Biochemist: The binder covers a largely helical face of the target, a DUF4180 domain-containing protein from Bacteroidota, along with nearby loops. It is an antibody Fv, with heavy (HC) and light (LC) chains numbered sequentially.

The target sequence is: MKIEAHNINDTNIAEVISEANVINKVEDGIDLLGNLYYQGFDRIIIYEKNITPVFFDLKTGIAGEILQKFSNYRVQLAIVGDFSKYNSKSLNNFIY

The starting Fv is: VH: EVQLVESGGDLVKPGGSLKLSCAASGFTYSNQFMSWVRQTPDKRLEWVATIRLRRGNTYYPDTVKGRFTISRDNAKNTLYLQMSSLKSEDTAMYYCTRRTYGYPSPDYQETYWGQGTSVTVSS VL: NIMMTQSPSSLAVSAGEKVTMNCKSSQSLFFSLYNRYRLAWYQQKPGQSPKLLIYWGSNLASGVPDRFTGSGSGTDFTLTISSVQTEDLAVYYCHQFGLLPEDTFGGGTKLEIK

This is the structural model for those sequences.
Amino acid sequence: MKIEAHNINDTNIAEVISEANVINKVEDGIDLLGNLYYQGFDRIIIYEKNITPVFFDLKTGIAGEILQKFSNYRVQLAIVGDFSKYNSKSLNNFIY
Amino acid sequence: EVQLVESGGDLVKPGGSLKLSCAASGFTYSNQFMSWVRQTPDKRLEWVATIRLRRGNTYYPDTVKGRFTISRDNAKNTLYLQMSSLKSEDTAMYYCTRRTYGYPSPDYQETYWGQGTSVTVSS
Amino acid sequence: NIMMTQSPSSLAVSAGEKVTMNCKSSQSLFFSLYNRYRLAWYQQKPGQSPKLLIYWGSNLASGVPDRFTGSGSGTDFTLTISSVQTEDLAVYYCHQFGLLPEDTFGGGTKLEIK
């Protein structure tokens, strides 16, 4: 896993680059948040291909737990990728 | 070289107010968190306040929330702790602290502590 | 908040003896991204500010003698001094450095040299 750092309009952005999944379970998302928050990032970009598909099934609760922590620490999460295979209104409100 | 120098500690009466300062030098300002940690006479260490210097987000434990305010003056590289409604249990040595986070390497961690400034709350 | 409990509160040993002191957290300190524990040990000698000894559970800080060893996992951690020196007279604190605002300290272990 590699982090590419960007600074745009006084916003520190961490872009997560990986060949494998970075988030497989709730703990992975919380640990990623903690690491990058301590490094001073305001926004995290992660790619859909690096996230377990069960994250996008909102009934599992995985996304809800992770996103609540991001909200509590005021760190924005952007998930980039193709979401046409995930048909959920609630999911569409969190992606972008 | 990172240097943190606290000042403003004094003897005050219960219910009084006091403002502590921490002059910081030797580091790049942005993306840093700074904290106040106090050491009570029984040698216990207690976190008191944290500020995210760039965004100004502030954090407090319940023991001081509403009575203490952490702030900064980025132009002067100075951290402040405004204390009000002081109680005898606020008697402590107050340290200013900073930690540089070790990304991308897990083998990197630095912490910096000032020498402290003494606050006594007594009749 | 994560509570940190240290034991013993104090101990006294002769120079050259091995010392072990313990720290327990109320929650796991495992950090999966680094496969390490969010636990540090600090030394505070009389009249001085705390000084970092061990970070990420077992990593020795720069300039710290190798007689100091951090070990443990999950919620249970140990600081060991293999052969105590007279300059090791201090209070030792464990510290969890997690997600803000969750920085918390143990109550300390006072080490005295007979």
């Amino acid at each position: 896993m590699k982090i590419e750092a960007h600074n745009i309009n006084d916003t520190n952005i961490a872009e997560v680059i990986s060949e494998a999944n970075v988030i497989n379970k709730v703990e992975d998302g919380i640990d990623l948040l903690g690491n990058l928050y301590y490094q001073g990032f305001d926004r995290i970009i992660i790619y859909e291909k690096n996230i377990t598909p069960v994250f996008f099934d909102l009934k599992t609760g995985i996304a809800g737990e992770i996103l609540q922590k991001f909200s509590n620490y005021r760190v924005q999460l952007a998930i980039v990728g193709d979401f046409s295979k995930y048909n959920s209104k609630s999911l569409n409100n969190f992606i972008y | 070289e990172v240097q943190l120098v606290e000042s403003g500690g004094d003897l005050v009466k219960p219910g009084g107010s006091l403002k502590l300062s921490c002059a910081a030098s030797g580091f790049t300002y942005s993306n840093q968190f700074m904290s106040w940690v106090r050491q009570t006479p029984d040698k216990r260490l207690e976190w008191v306040a944290t500020i995210r210097l760039r965004r100004g987000n502030t954090y407090y434990p319940d023991t001081v929330k509403g009575r203490f305010t952490i702030s900064r003056d980025n132009a002067k590289n100075t951290l402040y702790l405004q204390m009000s409604s002081l109680k005898s249990e606020d008697t402590a040595m107050y340290y200013c602290t900073r930690r540089t986070y070790g990304y991308p390497s897990p083998d990197y961690q630095e912490t910096y502590w000032g020498q402290g400034t003494s606050v006594t709350v007594s009749s | 908040n994560i509570m940190m409990t240290q034991s013993p509160s104090s101990l006294a040993v002769s120079a050259g003896e091995k010392v072990t002191m313990n720290c327990k957290s109320s929650q796991s300190l495992f950090f999966s991204l680094y496969n390490r524990y969010r636990l540090a040990w600090y030394q505070q000698k009389p009249g001085q500010s705390p000084k970092l000894l061990i970070y990420w559970g077992s990593n020795l800080a720069s300039g710290v003698p190798d007689r100091f060893t951090g070990s443990g996992s999950g919620t249970d951690f140990t600081l060991t001094i293999s052969s105590v020196q007279t300059e090791d007279l201090a209070v030792y604190y464990c510290h969890q450095f997690g997600l803000l605002p969750e920085d918390t300290f143990g109550g300390g272990t006072k080490l005295e040299i007979k």

How should I read the comparisons?

Structural biologist: All structures and outcomes are computed, and no experiment confirms them. Each mutant is built on and compared with the incumbent, the best design so far. Residues without an HC or LC label are the target's.

Biochemist: What does LC p.Phe31Lys do? The phenylalanine rests against target Asp31 and Asn35.

Structural biologist: It is predicted to diminish binding, so the starting design stays. A lysine near an aspartate might look attractive, but it cannot be placed with confidence, so the reason is uncertain.

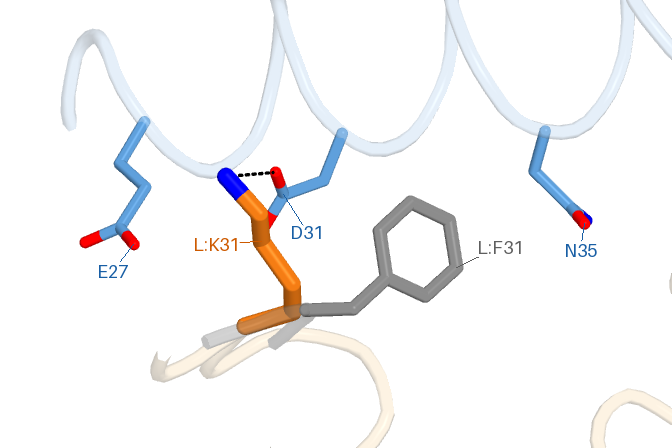
LC p.Phe31Lys near target Glu27, Asp31 and Asn35, with the old side chain gray, the new one orange and target residues blue. These views use one predicted model apiece and draw its polar contacts as dashes; the text goes by what most predictions agree on, which may be fewer bonds.

Biochemist: What about LC p.Phe31Asn, p.Leu33Gln and p.Leu100Pro together? Besides those phenylalanine contacts, LC Leu33 touches target Leu32 and Asn35, while LC Leu100 lies against Tyr37 and Tyr38 and makes a backbone hydrogen bond to Tyr73.

Structural biologist: Predicted affinity is much higher, and this becomes the incumbent. LC Asn31 still touches Asp31 and now hydrogen-bonds to Asn35. LC Gln33 bonds to the backbone of Val22 and Asp28 and lies against Asp31 and Leu32. LC Pro100 keeps the Tyr73 bond, and neighboring LC Leu99 gains packing on target Leu33 and Tyr37. Amides plausibly suit this polar patch, and proline may steady its loop, but the credit is shared.

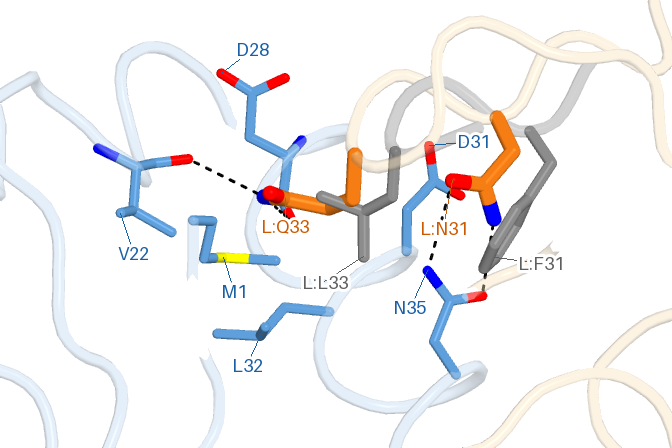
LC p.Leu33Gln and p.Phe31Asn with target Val22, Asp28, Asp31, Leu32 and Asn35.

Biochemist: Next is LC p.Ser32Thr. The serine hydrogen-bonds to target Asp28 and Asp31, also using its backbone for the latter.

Structural biologist: This mutant is predicted to bind more tightly and takes over as the incumbent. Threonine makes the same bonds, so the contacts don't explain the gain. Its branched side chain may hold the hydroxyl more steadily toward the carboxylates.

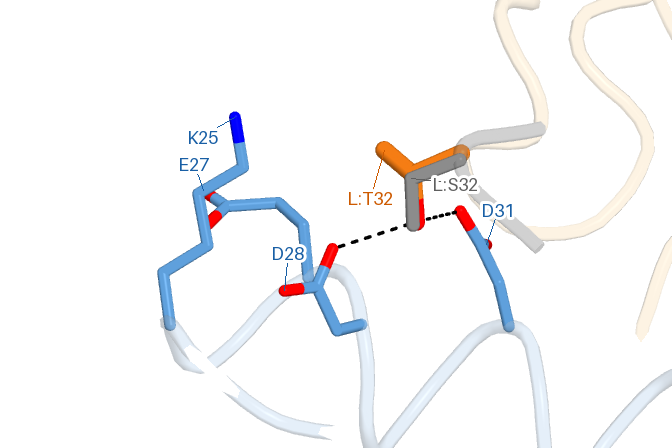
LC p.Ser32Thr beside target Lys25, Glu27, Asp28 and Asp31.

Biochemist: And LC p.Pro101Asp, where the proline only grazes target Tyr73?

Structural biologist: Predicted affinity is essentially unchanged, and the incumbent stands. The aspartate packs against Tyr73 and hydrogen-bonds to it. LC Pro100 gains packing but loses its own Tyr73 bond, and LC Leu99 leaves Tyr37, so gains and losses may cancel.

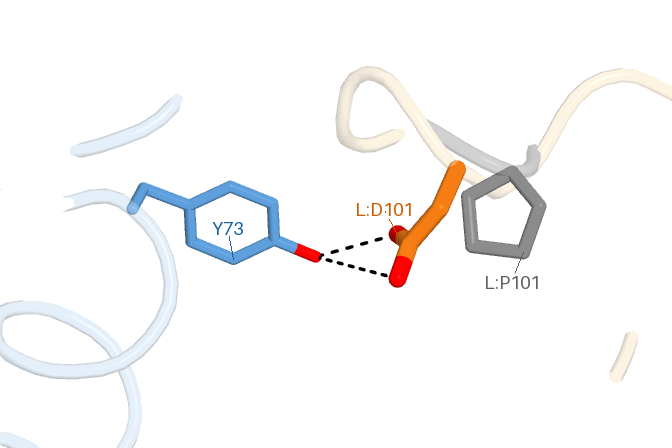
LC p.Pro101Asp next to target Tyr73.

Biochemist: LC Gly98 makes a backbone hydrogen bond to target Tyr38. How does LC p.Gly98Ala fare?

Structural biologist: It is computed to be unfavorable. That bond survives and LC Phe97 now touches Tyr38, but LC Pro100 loses its bond to Tyr73. Perhaps the loop needs glycine's small size or backbone freedom to reach both tyrosines.

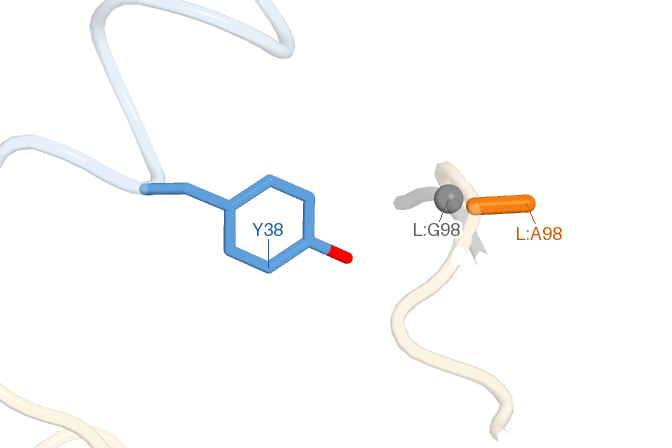
LC p.Gly98Ala next to target Tyr38.

Biochemist: Consider HC p.Tyr103Arg with LC p.Tyr34Lys and p.Leu99Ile. HC Tyr103 leans on target Gln39, and LC Tyr34 touches Asn35 and hydrogen-bonds to Gln39. LC Leu99 nestles against target Leu33, Gly34, Tyr37 and Tyr73.

Structural biologist: The combination is predicted to bind far worse. The arginine finds no stable partner, and the lysine keeps only Asn35. The isoleucine retains Gly34 and Tyr73, adding a backbone bond to the latter, but misses Leu33 and Tyr37. Losing both the hold on Gln39 and hydrophobic packing could explain it, though no one mutation can be blamed.

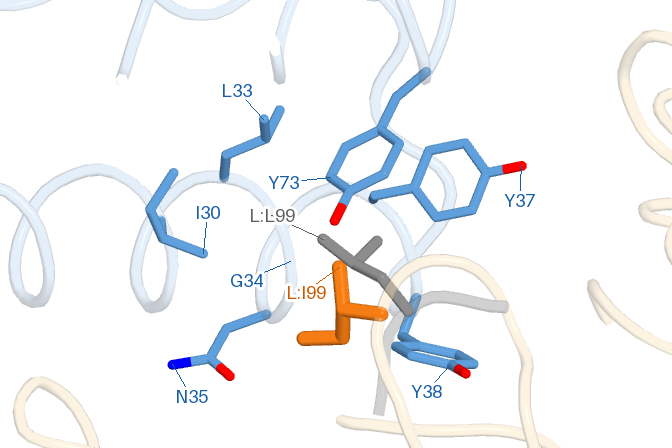
LC p.Leu99Ile among target Leu33, Gly34, Tyr37, Tyr38 and Tyr73.

Biochemist: HC Phe33 sits against target Tyr37 and Tyr38. What happens with HC p.Phe33Ile?

Structural biologist: Predicted affinity is lower. Isoleucine touches both tyrosines too, so the contacts alone give no explanation. A flat ring may fit against them better than a branched aliphatic group.

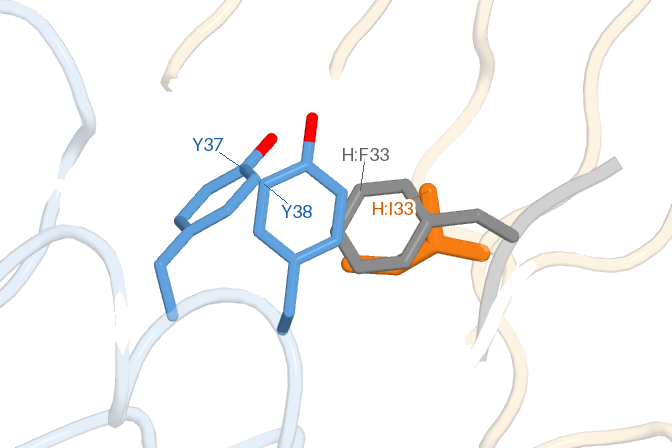
HC p.Phe33Ile against target Tyr37 and Tyr38.

Biochemist: Now take HC p.Gln32His, p.Arg55Gly and p.Thr111Ala. HC Gln32 brushes target Tyr38, Gln39 and Gly40, and HC Thr111 has no lasting contact. HC Arg55 bonds to the Asp10 backbone and forms a salt bridge with Asp42.

Structural biologist: Together they are predicted to diminish binding sharply. None of the new residues engages the target steadily, and HC Arg54 also lets go of Asp10. A weakened grip on this acidic patch is a likely cause, although the arginine's removal is not tested alone.

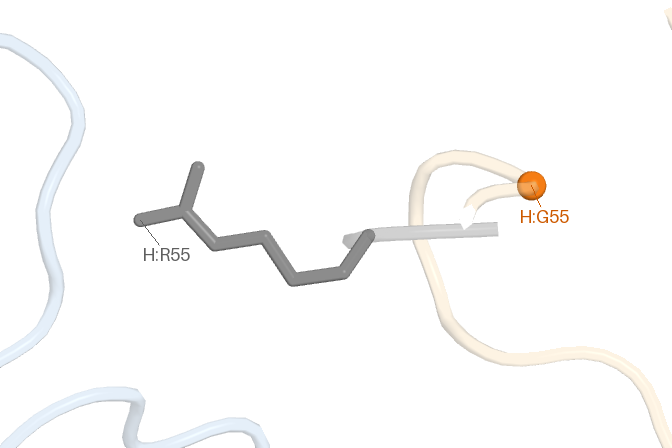
HC p.Arg55Gly, with the old binder laid onto the new pose and no target residue near enough to draw.

Biochemist: What of HC p.Phe33Tyr and p.Arg54Tyr with LC p.Gly98Pro? HC Phe33 touches target Tyr37 and Tyr38, and LC Gly98 bonds to Tyr38. HC Arg54 forms salt bridges with Asp10 and Asp42, bonds to the Asp10 backbone and touches Asn12.

Structural biologist: That set is computed to be strongly unfavorable. HC Tyr33 bonds to the Tyr37 backbone and packs against Tyr38. HC Tyr54 bonds to the backbone of Asp10 and Asn12 and touches Asn12 and Asp42, but a neutral ring cannot form salt bridges. LC Pro98, which lacks a backbone NH, loses Tyr38. Either loss could contribute.

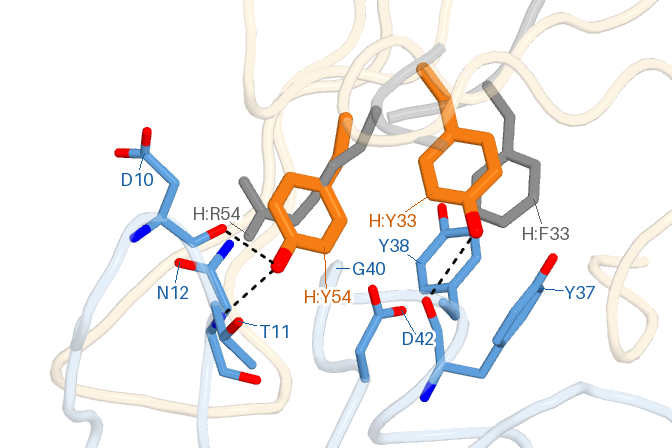
HC p.Arg54Tyr and p.Phe33Tyr with target Asp10, Asn12, Tyr37, Tyr38 and Asp42.

Biochemist: How does HC p.Phe33Asn compare, replacing the same ring against target Tyr37 and Tyr38?

Structural biologist: It is predicted to bind more weakly. Asparagine reaches Tyr38 but not Tyr37. As with isoleucine, the missing aromatic surface may be the cost.

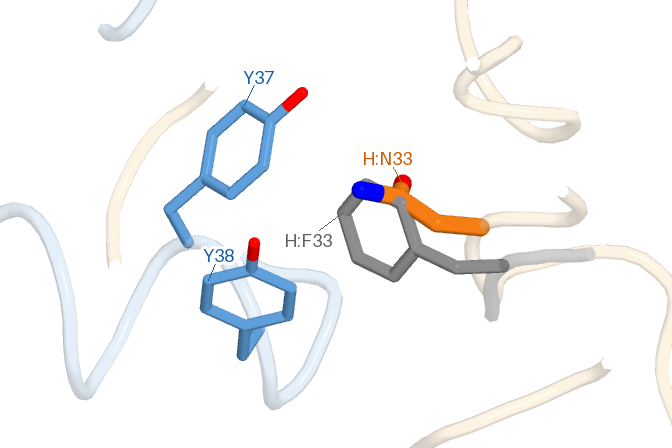
HC p.Phe33Asn beside target Tyr37 and Tyr38.

Biochemist: Then there are HC p.Leu53Gln, p.Arg54Gly and p.Arg55Gly in combination. The leucine has no steady partner, while the arginines engage target Asp10 and Asp42.

Structural biologist: Predicted affinity is far lower. HC Gln53 picks up a bond to the Tyr38 backbone, but neither glycine holds the target, and LC Tyr34 loses its bond to Gln39. The result fits a need for positive charge opposite those aspartates, though adjacent glycines could also loosen the loop.

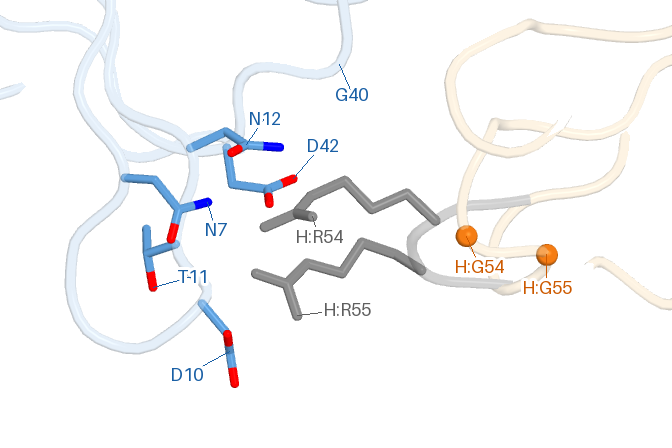
HC p.Arg54Gly and p.Arg55Gly near target Asp10, Asn12, Gly40 and Asp42.

Biochemist: LC p.Tyr34Phe removes just a hydroxyl from the residue that touches target Asn35 and bonds to Gln39. What follows?

Structural biologist: The mutant is predicted to bind worse. The ring stays against Asn35 while the Gln39 bond disappears, which suggests that the hydroxyl itself contributes.

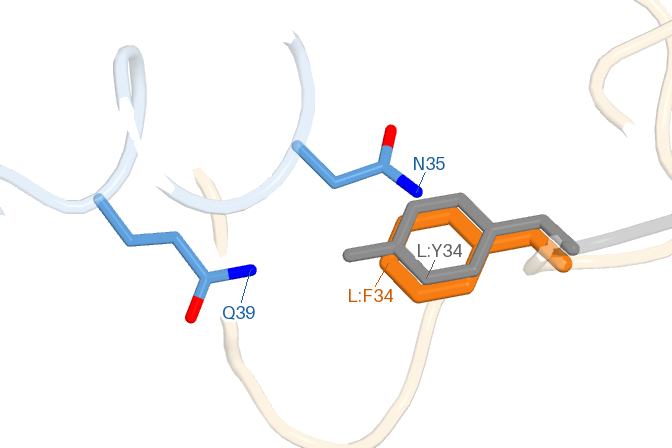
LC p.Tyr34Phe with target Asn35 and Gln39.

Biochemist: And LC p.Pro100Ile? The proline's backbone hydrogen-bonds to target Tyr73.

Structural biologist: This is computed to be highly unfavorable. Isoleucine keeps the bond and adds packing against Tyr37, Tyr38 and Tyr73. However, LC Leu99 loses target Leu33 and Tyr37, and HC Tyr59 loses Tyr73. With the original leucine here, LC Leu99 lacks those same contacts, so proline probably helps by letting its neighbor settle in.

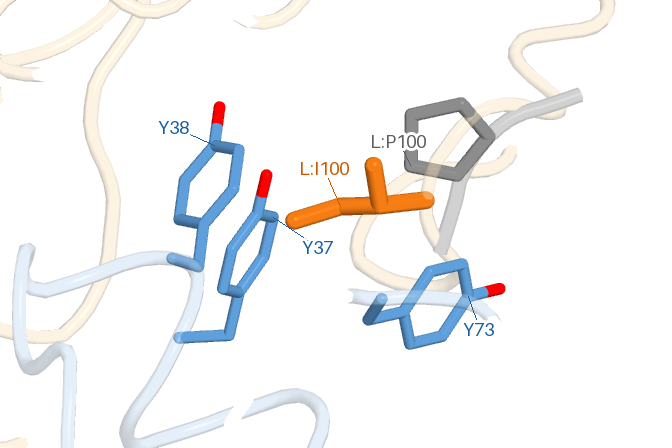
LC p.Pro100Ile among target Tyr37, Tyr38 and Tyr73.

Biochemist: What about HC p.Phe33Tyr with LC p.Phe30Tyr and p.Tyr34Leu? HC Phe33 meets target Tyr37 and Tyr38, LC Phe30 skims Asp31, and LC Tyr34 engages Asn35 and Gln39.

Structural biologist: This mutant is predicted to bind much more weakly. HC Tyr33 keeps both packing partners and bonds to the Tyr37 backbone, while LC Tyr30 remains marginal. LC Leu34 touches Asn35 but cannot bond to Gln39. That loss is a reasonable suspect, but the effect of either new tyrosine is unresolved.

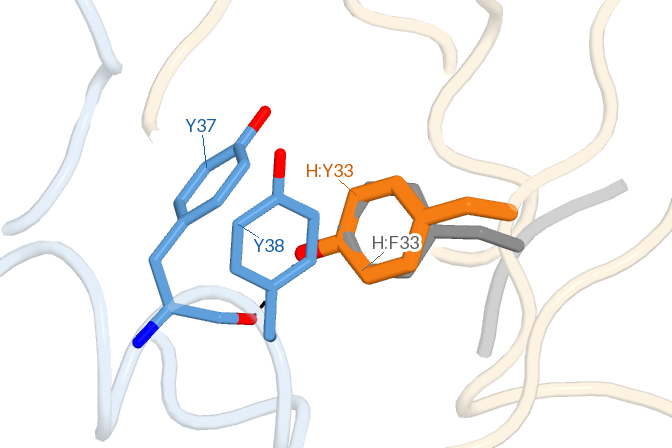
HC p.Phe33Tyr against target Tyr37 and Tyr38.

Biochemist: LC p.Tyr34Asp also replaces the tyrosine spanning target Asn35 and Gln39. What is its effect?

Structural biologist: It is predicted to diminish binding greatly. The aspartate hardly reaches Asn35 and misses Gln39, while LC Asn31 loses its Asn35 bond and LC Leu99 leaves Tyr37. Polarity alone seems insufficient without tyrosine's reach and ring, and negative charge may be unwelcome on this acidic face.

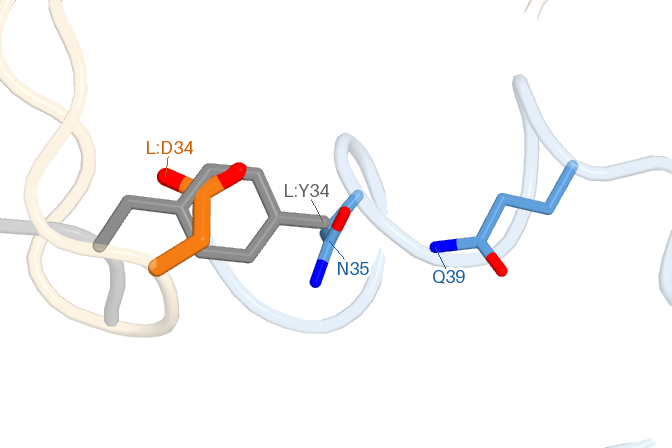
LC p.Tyr34Asp near target Asn35 and Gln39.

Biochemist: How about LC p.Leu99Gln, where the leucine contacts target Leu33, Gly34, Tyr37 and Tyr73?

Structural biologist: Predicted affinity is substantially lower. Glutamine gives up that packing and hydrogen-bonds to Asp31 instead. Since glycine has no side chain, Gly34 presumably leaves a hollow on the helix that suits a nonpolar group. Isoleucine's incomplete contacts there suggest shape matters too.

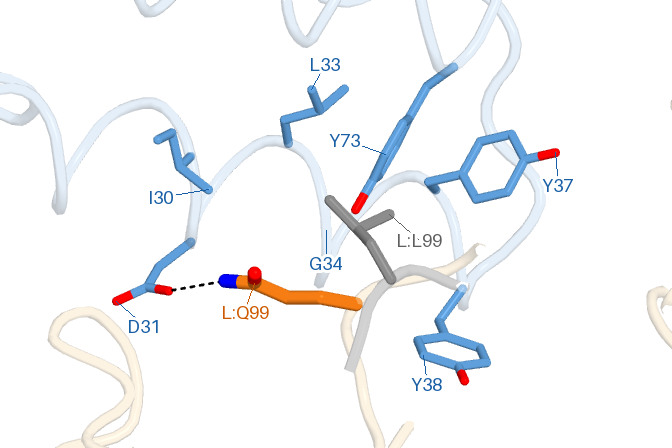
LC p.Leu99Gln with target Asp31, Leu33, Gly34, Tyr37 and Tyr73.

Biochemist: Take HC p.Arg55Asn and p.Gly102Arg with LC p.Asn31Asp. HC Arg55 holds target Asp10 and Asp42, HC Gly102 grazes Gln39, and LC Asn31 touches Asp31 and bonds to Asn35.

Structural biologist: They are computed to be very unfavorable, and the incumbent remains. HC Asn55 merely brushes Tyr37, Tyr73 and Arg74, HC Arg102 finds no steady partner, and HC Arg54 loses its Asp10 salt bridge. LC Asp31 preserves the asparagine's contacts but puts negative charge beside target Asp31. Repulsion and lost salt bridges may both contribute.

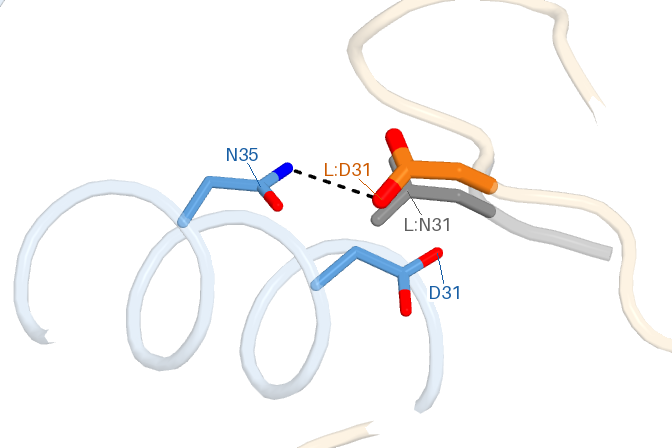
LC p.Asn31Asp beside target Asp31 and Asn35.

Biochemist: Which design is best overall?

Structural biologist: The one carrying LC p.Phe31Asn, p.Ser32Thr, p.Leu33Gln and p.Leu100Pro, with HC unchanged. It is predicted to bind far better than the start, with moderate confidence in the modelled interface.

Its sequence is: VH: EVQLVESGGDLVKPGGSLKLSCAASGFTYSNQFMSWVRQTPDKRLEWVATIRLRRGNTYYPDTVKGRFTISRDNAKNTLYLQMSSLKSEDTAMYYCTRRTYGYPSPDYQETYWGQGTSVTVSS VL: NIMMTQSPSSLAVSAGEKVTMNCKSSQSLFNTQYNRYRLAWYQQKPGQSPKLLIYWGSNLASGVPDRFTGSGSGTDFTLTISSVQTEDLAVYYCHQFGLPPEDTFGGGTKLEIK

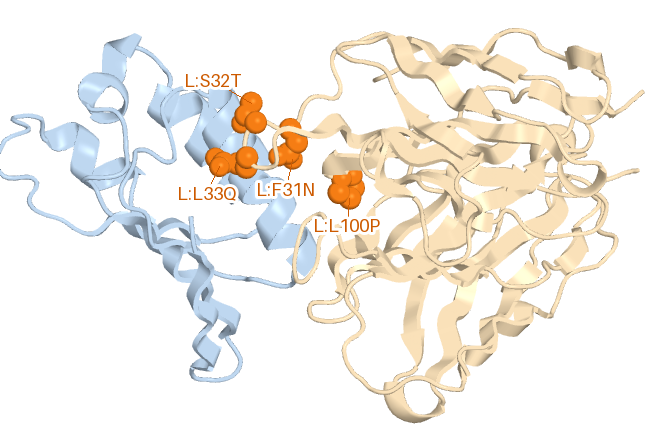
The final complex, with the target pale blue, the binder pale orange and side chains that differ from the start as orange spheres.

Biochemist: So what does this target want from a binder?

Structural biologist: Around target Asp28, Asp31 and Asn35, the predictions favor neutral hydrogen-bonding side chains: LC Thr32 and, judged only in combination, LC Asn31 and Gln33. They also favor LC Tyr34, whose hydroxyl reaches Gln39.

Around target Gly34, Tyr37, Tyr38 and Tyr73, they favor close nonpolar packing from HC Phe33 and LC Leu99, with LC Gly98 and Pro100 supplying backbone bonds and probably shaping the loop. HC Tyr59 and Tyr103 add contacts nearby.

Opposite target Asp10 and Asp42, they favor keeping HC Arg54 and Arg55, though these are only replaced alongside other mutations. HC Arg52 also pairs with Asp42 but is never varied.

They disfavor charge at LC position 31, removing the hydroxyl at LC 34, enlarging LC 98, a polar side chain at LC 99 and losing the ring at HC 33. An added contact seems to offer little when it displaces those of its neighbors.